Scientist: The target is a WYL domain-containing protein from Pseudomonadota: MDRSEFQENTRITVTYKDSNGKLRPGNFYVYKLFDEFMIVRSTDNDGLFRKMPYEDVVKLVKTKKADRSHLFTLPDEMLEERMWKDRDTMFHYASAPGRGK

The starting minibinder is: SEMEESINAVKALLVFGIRMLRQAQKLGPEESRFASRVTAKFMLRNARGFEGRIRRVFRKLGIDEKILDEIIEAAEKGDAERLLEALEEAMQ

This is the structural model for those sequences.
Amino acid sequence: MDRSEFQENTRITVTYKDSNGKLRPGNFYVYKLFDEFMIVRSTDNDGLFRKMPYEDVVKLVKTKKADRSHLFTLPDEMLEERMWKDRDTMFHYASAPGRGK
Amino acid sequence: SEMEESINAVKALLVFGIRMLRQAQKLGPEESRFASRVTAKFMLRNARGFEGRIRRVFRKLGIDEKILDEIIEAAEKGDAERLLEALEEAMQ
């Protein structure tokens, strides 16, 4: 899908393609939109922030405004795109399944 | 349910902090200090911003609320070792 389909500080229900190419359902909080991917956090996993490329989202089923009392506040360093793309950064190791591929 | 969502959010907060601090220990000294500082900022901001909810979750799960006090203090001081120990204790 395209970046324009998504909004920061929303809770989305999607069908997405995982790192193995398998389609999965998921519910996510959307924290930050970058050019080619967004930073999300699953509501039903062990709480990892994840890079979600827009092209991996096959279907946007539902969007609703997230309750701000349930959203984490990211420090400025976590809002920088390079922190999620550079594999020498701490976020490379903590943020996505299939790290080091 | 709202309580289930709160439990998941608090668990996510603790797990993220633990993973980040453990990974920071594998970095060179400058990178480790930077990663630990960012993680401490994240933990402090969210622990204080959601303090009441975290305490309710801790009570529900039988976790000593003083552990949250230690998390906040360690994060304020930037004491990564104490912060990691407190986070790990909360997850036991």

All structures and binding effects here are predicted, not measured.

Does serine in place of Asn46, on the binder's second helix, make it stickier to the target?

Colleague: No, far less sticky, by prediction. The asparagine lies against target Phe72 and hydrogen-bonds to the backbone of Thr73, while the mutant cannot be placed reliably. Serine may be too short to make those contacts.

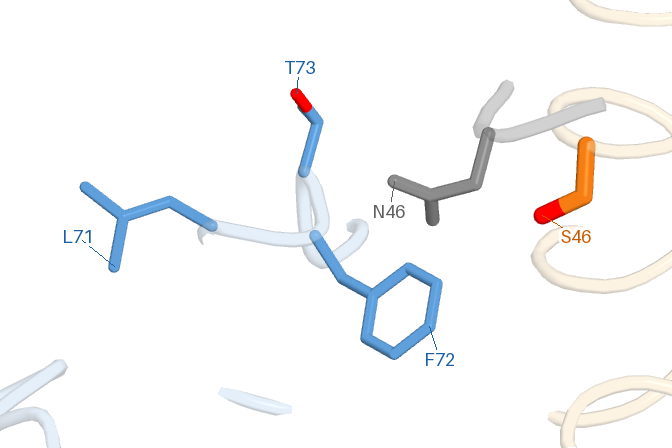
Serine in place of binder Asn46, with the old side chain gray, the new one orange, and target Leu71, Phe72 and Thr73 blue. In every panel, a dashed line is a polar contact in that particular model; the text follows the consensus of the predictions, so the two can differ.

Scientist: What's the verdict on histidine in place of Lys41, on the same helix?

Colleague: Unfavourable, with much weaker predicted binding. Lysine forms a salt bridge with target Glu77, and the mutant's position is uncertain. Histidine, shorter and mostly uncharged, probably cannot sustain that pairing.

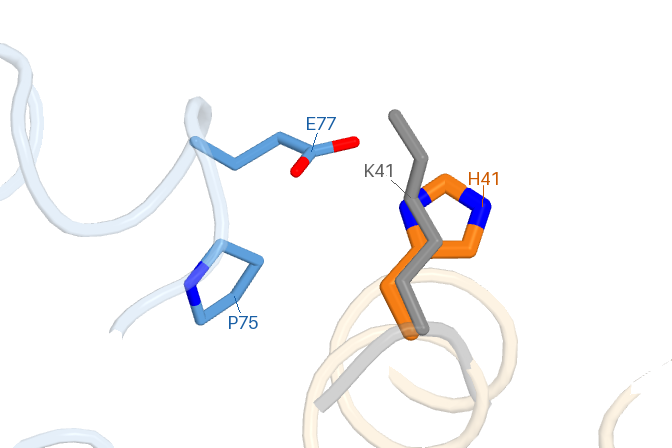
Histidine in place of binder Lys41, with target Pro75 and Glu77.

Scientist: Does the mutant with asparagine in place of Val38, also on the second helix, bind less well than the best design so far?

Colleague: Yes, far less well in the prediction. Valine rests against target Glu77 and Phe91; with asparagine, no dependable binding arrangement emerges. Burying a polar amide here may be costly.

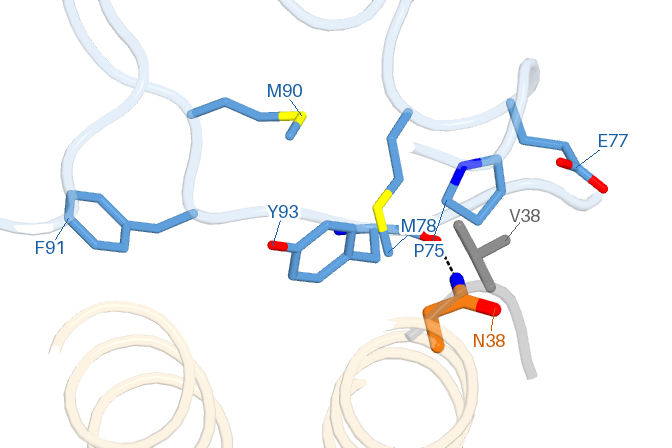
Asparagine in place of binder Val38, with target Glu77, Met90 and Phe91.

Scientist: Does isoleucine in place of Met20, on the first helix, make the binder stickier?

Colleague: No, it's predicted to be about equally sticky, so methionine stays. Methionine reaches target Met90, Phe91 and Ala94, whereas isoleucine keeps only Met90. That smaller hydrophobic contact appears sufficient.

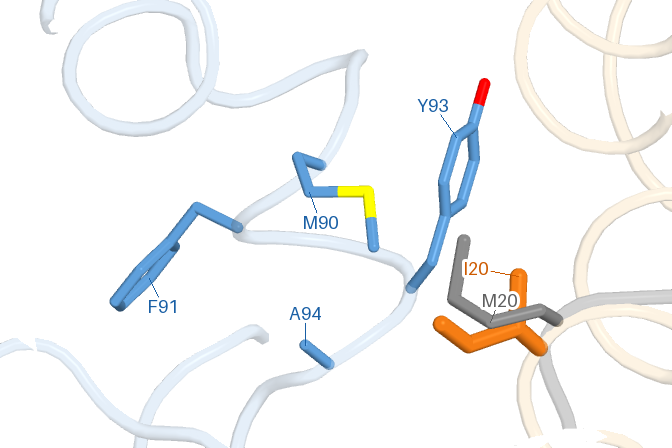
Isoleucine in place of binder Met20, with target Met90, Phe91 and Ala94.

Scientist: What's the verdict on asparagine in place of Val15, on the binder's first helix?

Colleague: Favourable: predicted binding improves greatly, making this the best design so far. Valine has no consistent target contact, but asparagine hydrogen-bonds to the backbone of target Asn45. Binder Lys11 and Ala12 also meet that residue, although Ala12 leaves target Gly47. The amide plausibly anchors this target loop.

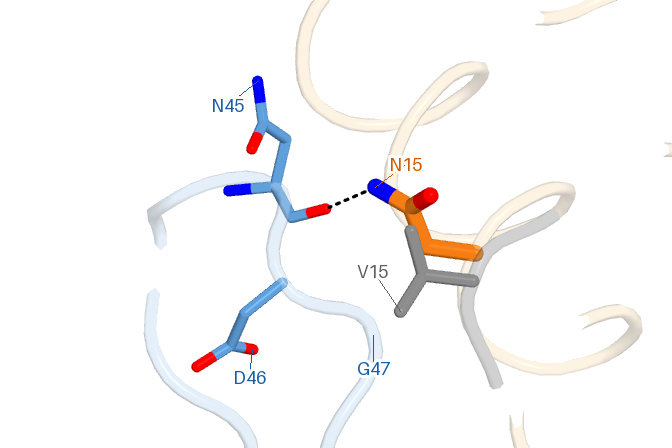
Asparagine in place of binder Val15, with target Asn45, Asp46 and Gly47.

Scientist: With Asn15 carried forward, does valine in place of Phe42, on the binder's second helix, make it bind less well?

Colleague: Yes, less well, as modelled. The ring contacts target Phe49, Phe72, Leu74 and Pro75, and valine retains only Pro75. It probably leaves this hydrophobic patch underfilled.

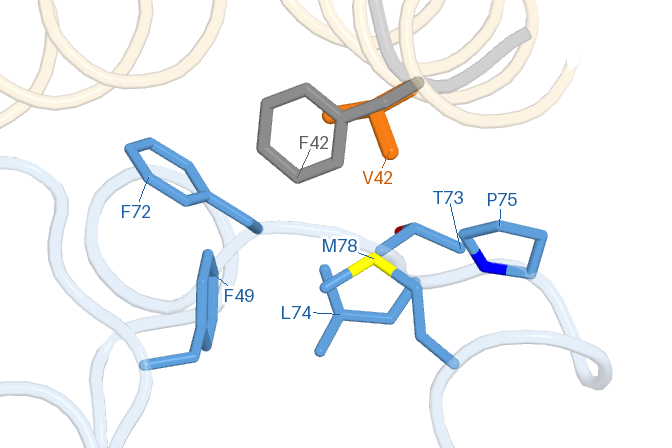
Valine in place of binder Phe42, with target Phe49, Phe72, Leu74 and Pro75.

Scientist: Does isoleucine in place of Phe42 make the binder stickier?

Colleague: No, it's predicted to be far less sticky. Isoleucine keeps target Phe49 and Pro75 and adds Met78, but loses Phe72 and Leu74, and the binder shifts. Hydrophobicity alone seems unable to replace the flat ring.

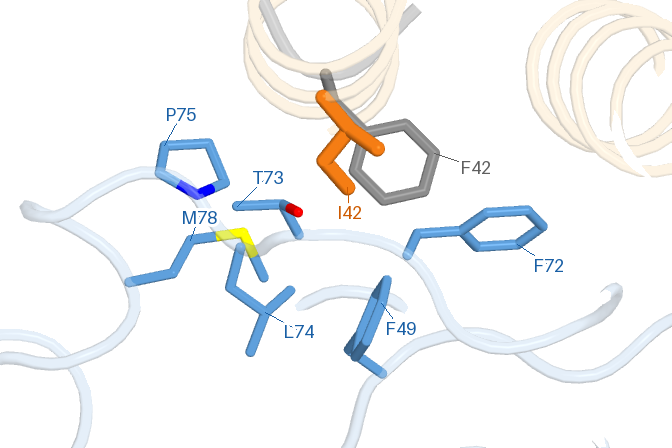
Isoleucine in place of binder Phe42, with target Phe49, Pro75 and Met78.

Scientist: What's the verdict on isoleucine in place of the binder's Asn46?

Colleague: Unfavourable, with much weaker binding expected and no trustworthy placement. Isoleucine's side chain cannot reproduce the hydrogen bond to the backbone of target Thr73, which may be the reason.

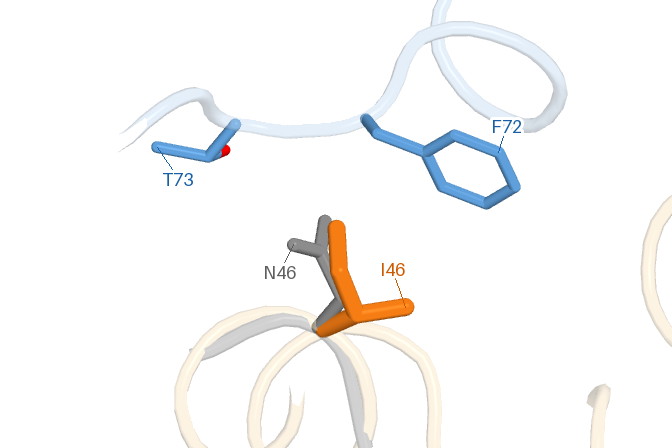
Isoleucine in place of binder Asn46, laid onto the earlier design's pose, with target Phe72 and Thr73.

Scientist: Does the mutant with isoleucine in place of Arg19, on the first helix, bind less well than the best design so far?

Colleague: Yes, predicted binding is weaker. Both side chains lean on target Leu48, while elsewhere binder Arg53 loses a hydrogen bond to target Ser69. The local contacts don't explain the decline.

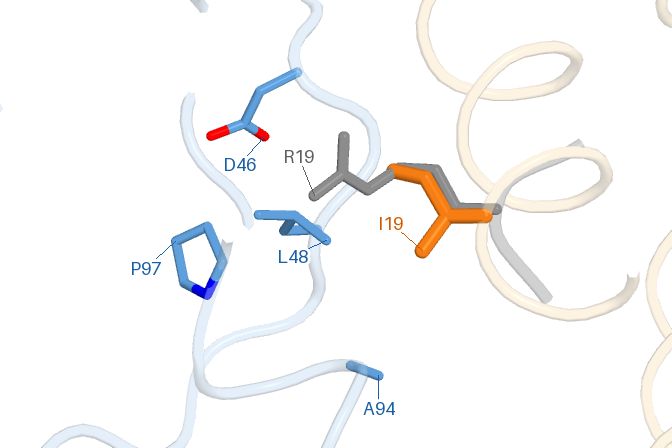
Isoleucine in place of binder Arg19, with target Asp46 and Leu48.

Scientist: Does tryptophan in place of Phe42 make the binder stickier?

Colleague: No, far less sticky in the prediction. Tryptophan keeps target Phe72, Leu74 and Pro75 and adds a hydrogen bond to Thr73's backbone, but loses Phe49. Binder Phe34 also parts from target Glu77 and Met83. With smaller and larger replacements both faring worse, the site seems fitted to phenylalanine.

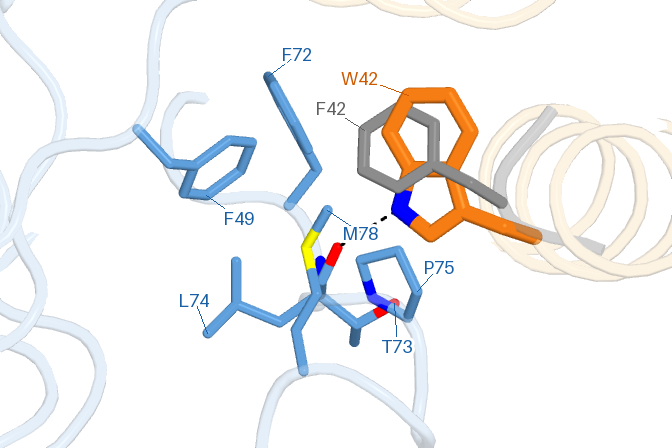
Tryptophan in place of binder Phe42, with target Phe49, Phe72 and Thr73.

Scientist: What's the verdict on alanine in place of Phe16, on the binder's first helix?

Colleague: Favourable: computed binding improves, and this becomes the best design so far. Phenylalanine touches target Gly47, Phe49 and Met78, and alanine keeps only Gly47. However, binder Met20 takes over the other two, and binder Asn8 gains a hydrogen bond to target Thr43's backbone. Removing the ring may let its neighbours settle better.

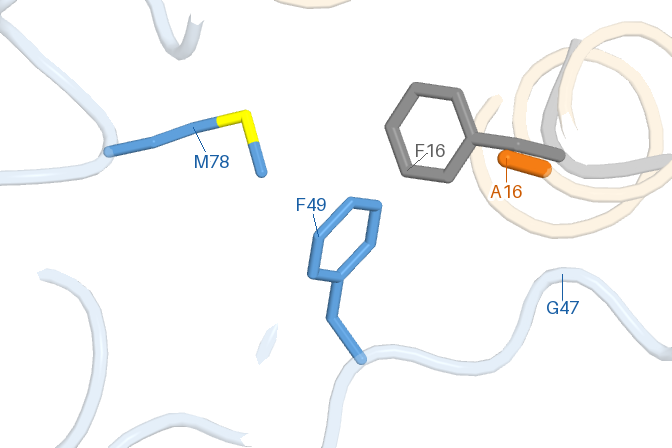
Alanine in place of binder Phe16, with target Gly47, Phe49 and Met78.

Scientist: With Asn15 and Ala16 both kept, does glutamate in place of Phe34, on the binder's second helix, make it bind less well?

Colleague: No, it's predicted to bind about as well, and the edit isn't kept. The ring lies against target Glu77 and Met83, whereas glutamate only grazes Glu77. Those ring contacts seem to contribute little.

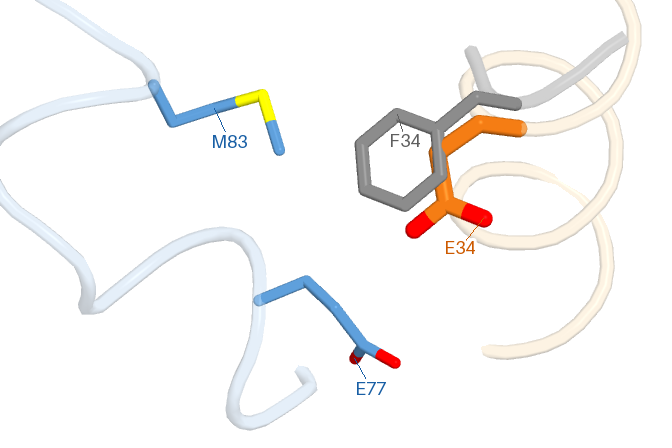
Glutamate in place of binder Phe34, with target Glu77 and Met83.

Scientist: Does lysine in place of Val38 make the binder stickier?

Colleague: No, much less sticky, as modelled. Valine now sits against target Glu77 and Met90, and the mutant has no convincing bound position. Despite the nearby negative charge, this spot seems to prefer something compact and nonpolar, as the asparagine mutant also suggests.

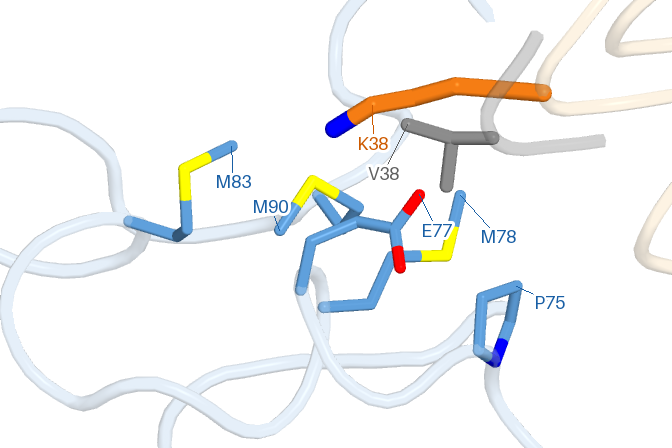
Lysine in place of binder Val38, with target Glu77 and Met90.

Scientist: What's the verdict on lysine in place of Thr39, next along the binder's helix?

Colleague: Unfavourable, with far weaker predicted binding. Either residue only brushes target Met90, but binder Met20, Gln23 and Leu27 lose contact with target Phe91, Met90 and Thr89, respectively. The long, charged side chain may disturb packing against that loop.

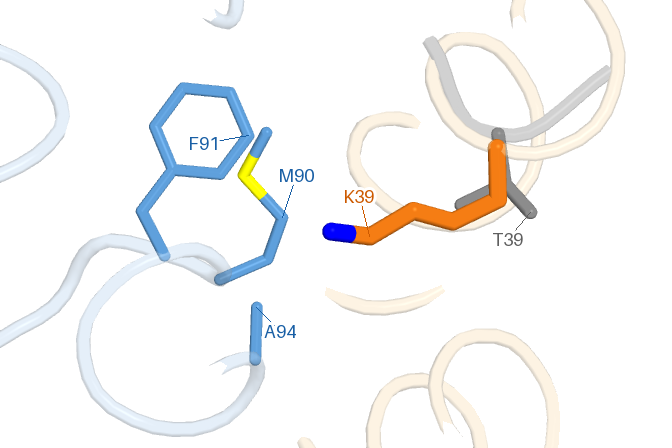
Lysine in place of binder Thr39, with target Met90, Phe91 and Ala94.

Scientist: Does the mutant with glutamate in place of Ala12, on the first helix, bind less well than the best design so far?

Colleague: Yes, far less well, by prediction. Glutamate keeps alanine's contacts with target Asn45 and Phe72, adding a salt bridge to Arg41 and a hydrogen bond to His70. Yet binder Asn8 and Lys11 lose their hold on target Thr43 and Asn45. Accommodating a larger, charged group probably costs more than the new bonds repay.

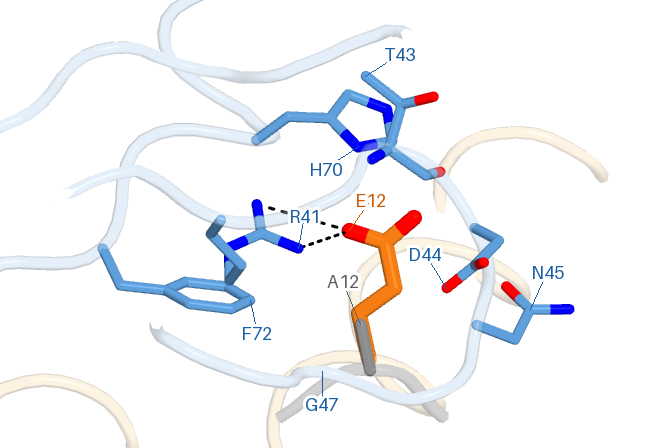
Glutamate in place of binder Ala12, with target Arg41, Asn45, His70 and Phe72.

Scientist: Does methionine in place of Lys11, on the same helix, make the binder stickier?

Colleague: No, about equally sticky in the prediction, so lysine stays. Both rest against target Asn45, suggesting that this contact doesn't need a charge.

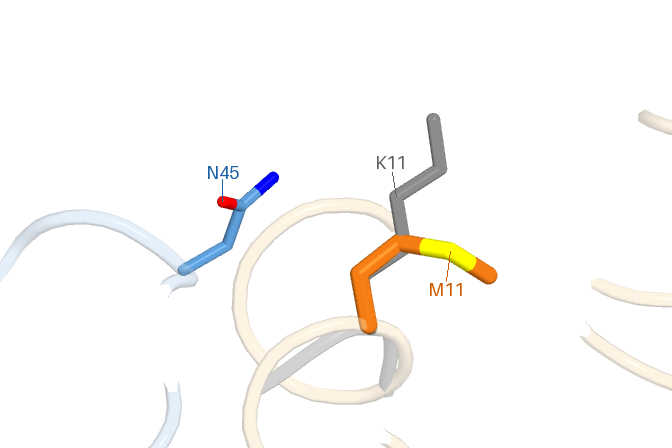
Methionine in place of binder Lys11, with target Asn45.

Scientist: What's the verdict on leucine in place of Ala35, on the binder's second helix?

Colleague: Neutral. Predicted binding is essentially unchanged, and alanine stays. Leucine trades target Met90 for Phe91, while binder Met20 and Leu27 lose some contacts. The extra bulk seems to rearrange the packing without improving it.

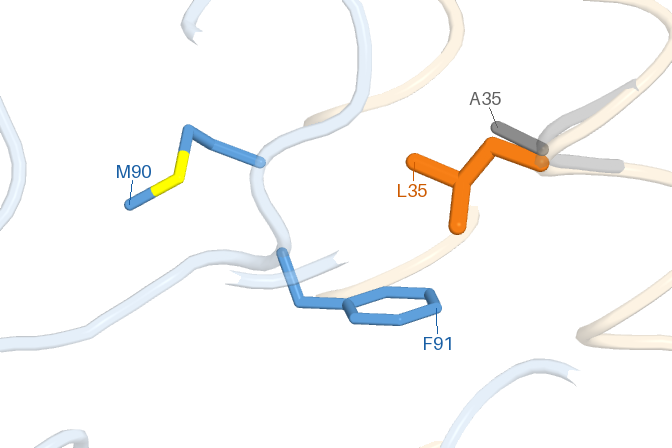
Leucine in place of binder Ala35, with target Met90 and Phe91.

Scientist: Does the mutant with leucine in place of Asn46 bind less well than the best design so far?

Colleague: Yes, it's expected to bind far less well, and where it would sit is unclear. Leucine is close to asparagine in size but lacks the amide that bonds to target Thr73's backbone. Together with serine and isoleucine, it suggests that both reach and hydrogen bonding matter.

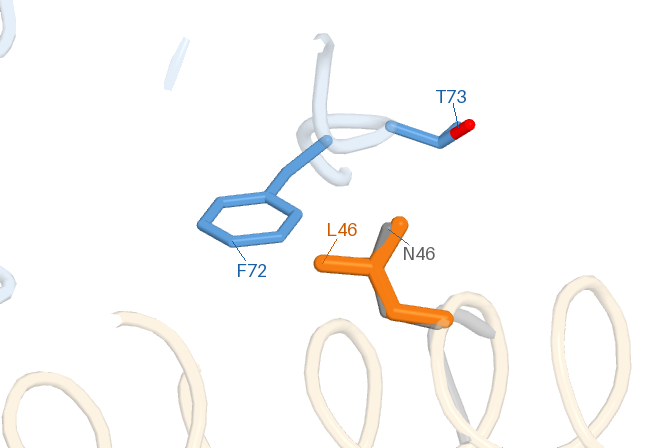
Leucine in place of binder Asn46, with target Phe72 and Thr73.

Scientist: Which design is best overall?

Colleague: The one with asparagine in place of Val15 and alanine in place of Phe16. Its interface is modelled with confidence, and it's predicted to bind far better than the start: SEMEESINAVKALLNAGIRMLRQAQKLGPEESRFASRVTAKFMLRNARGFEGRIRRVFRKLGIDEKILDEIIEAAEKGDAERLLEALEEAMQ

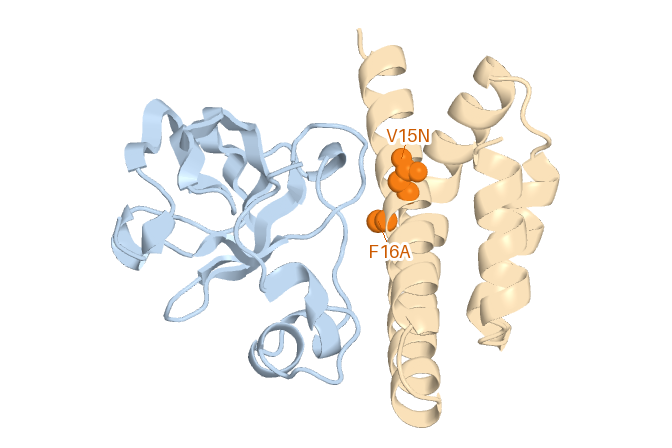
The whole final complex, with the target pale blue, the binder pale orange, and the changed side chains, Asn15 and Ala16, as orange spheres.

Scientist: So what does this target want from a binder?

Colleague: The predictions favour amides that reach the backbone of its loops: binder Asn15 for target Asn45, and binder Asn46 for target Thr73. They also favour binder Phe42 against the hydrophobic patch around target Phe49 and Phe72, with compact, nonpolar binder Val38 and positive Lys41 beside target Glu77.

Elsewhere on the binder, they favour small side chains at positions 12 and 16 and keeping Arg19, while positions 11, 20, 34 and 35 tolerate the replacements tried. They argue against lysine at 38 or 39, glutamate at 12, resizing Phe42 or giving up the Asn46 amide, even when an edit brings new contacts of its own.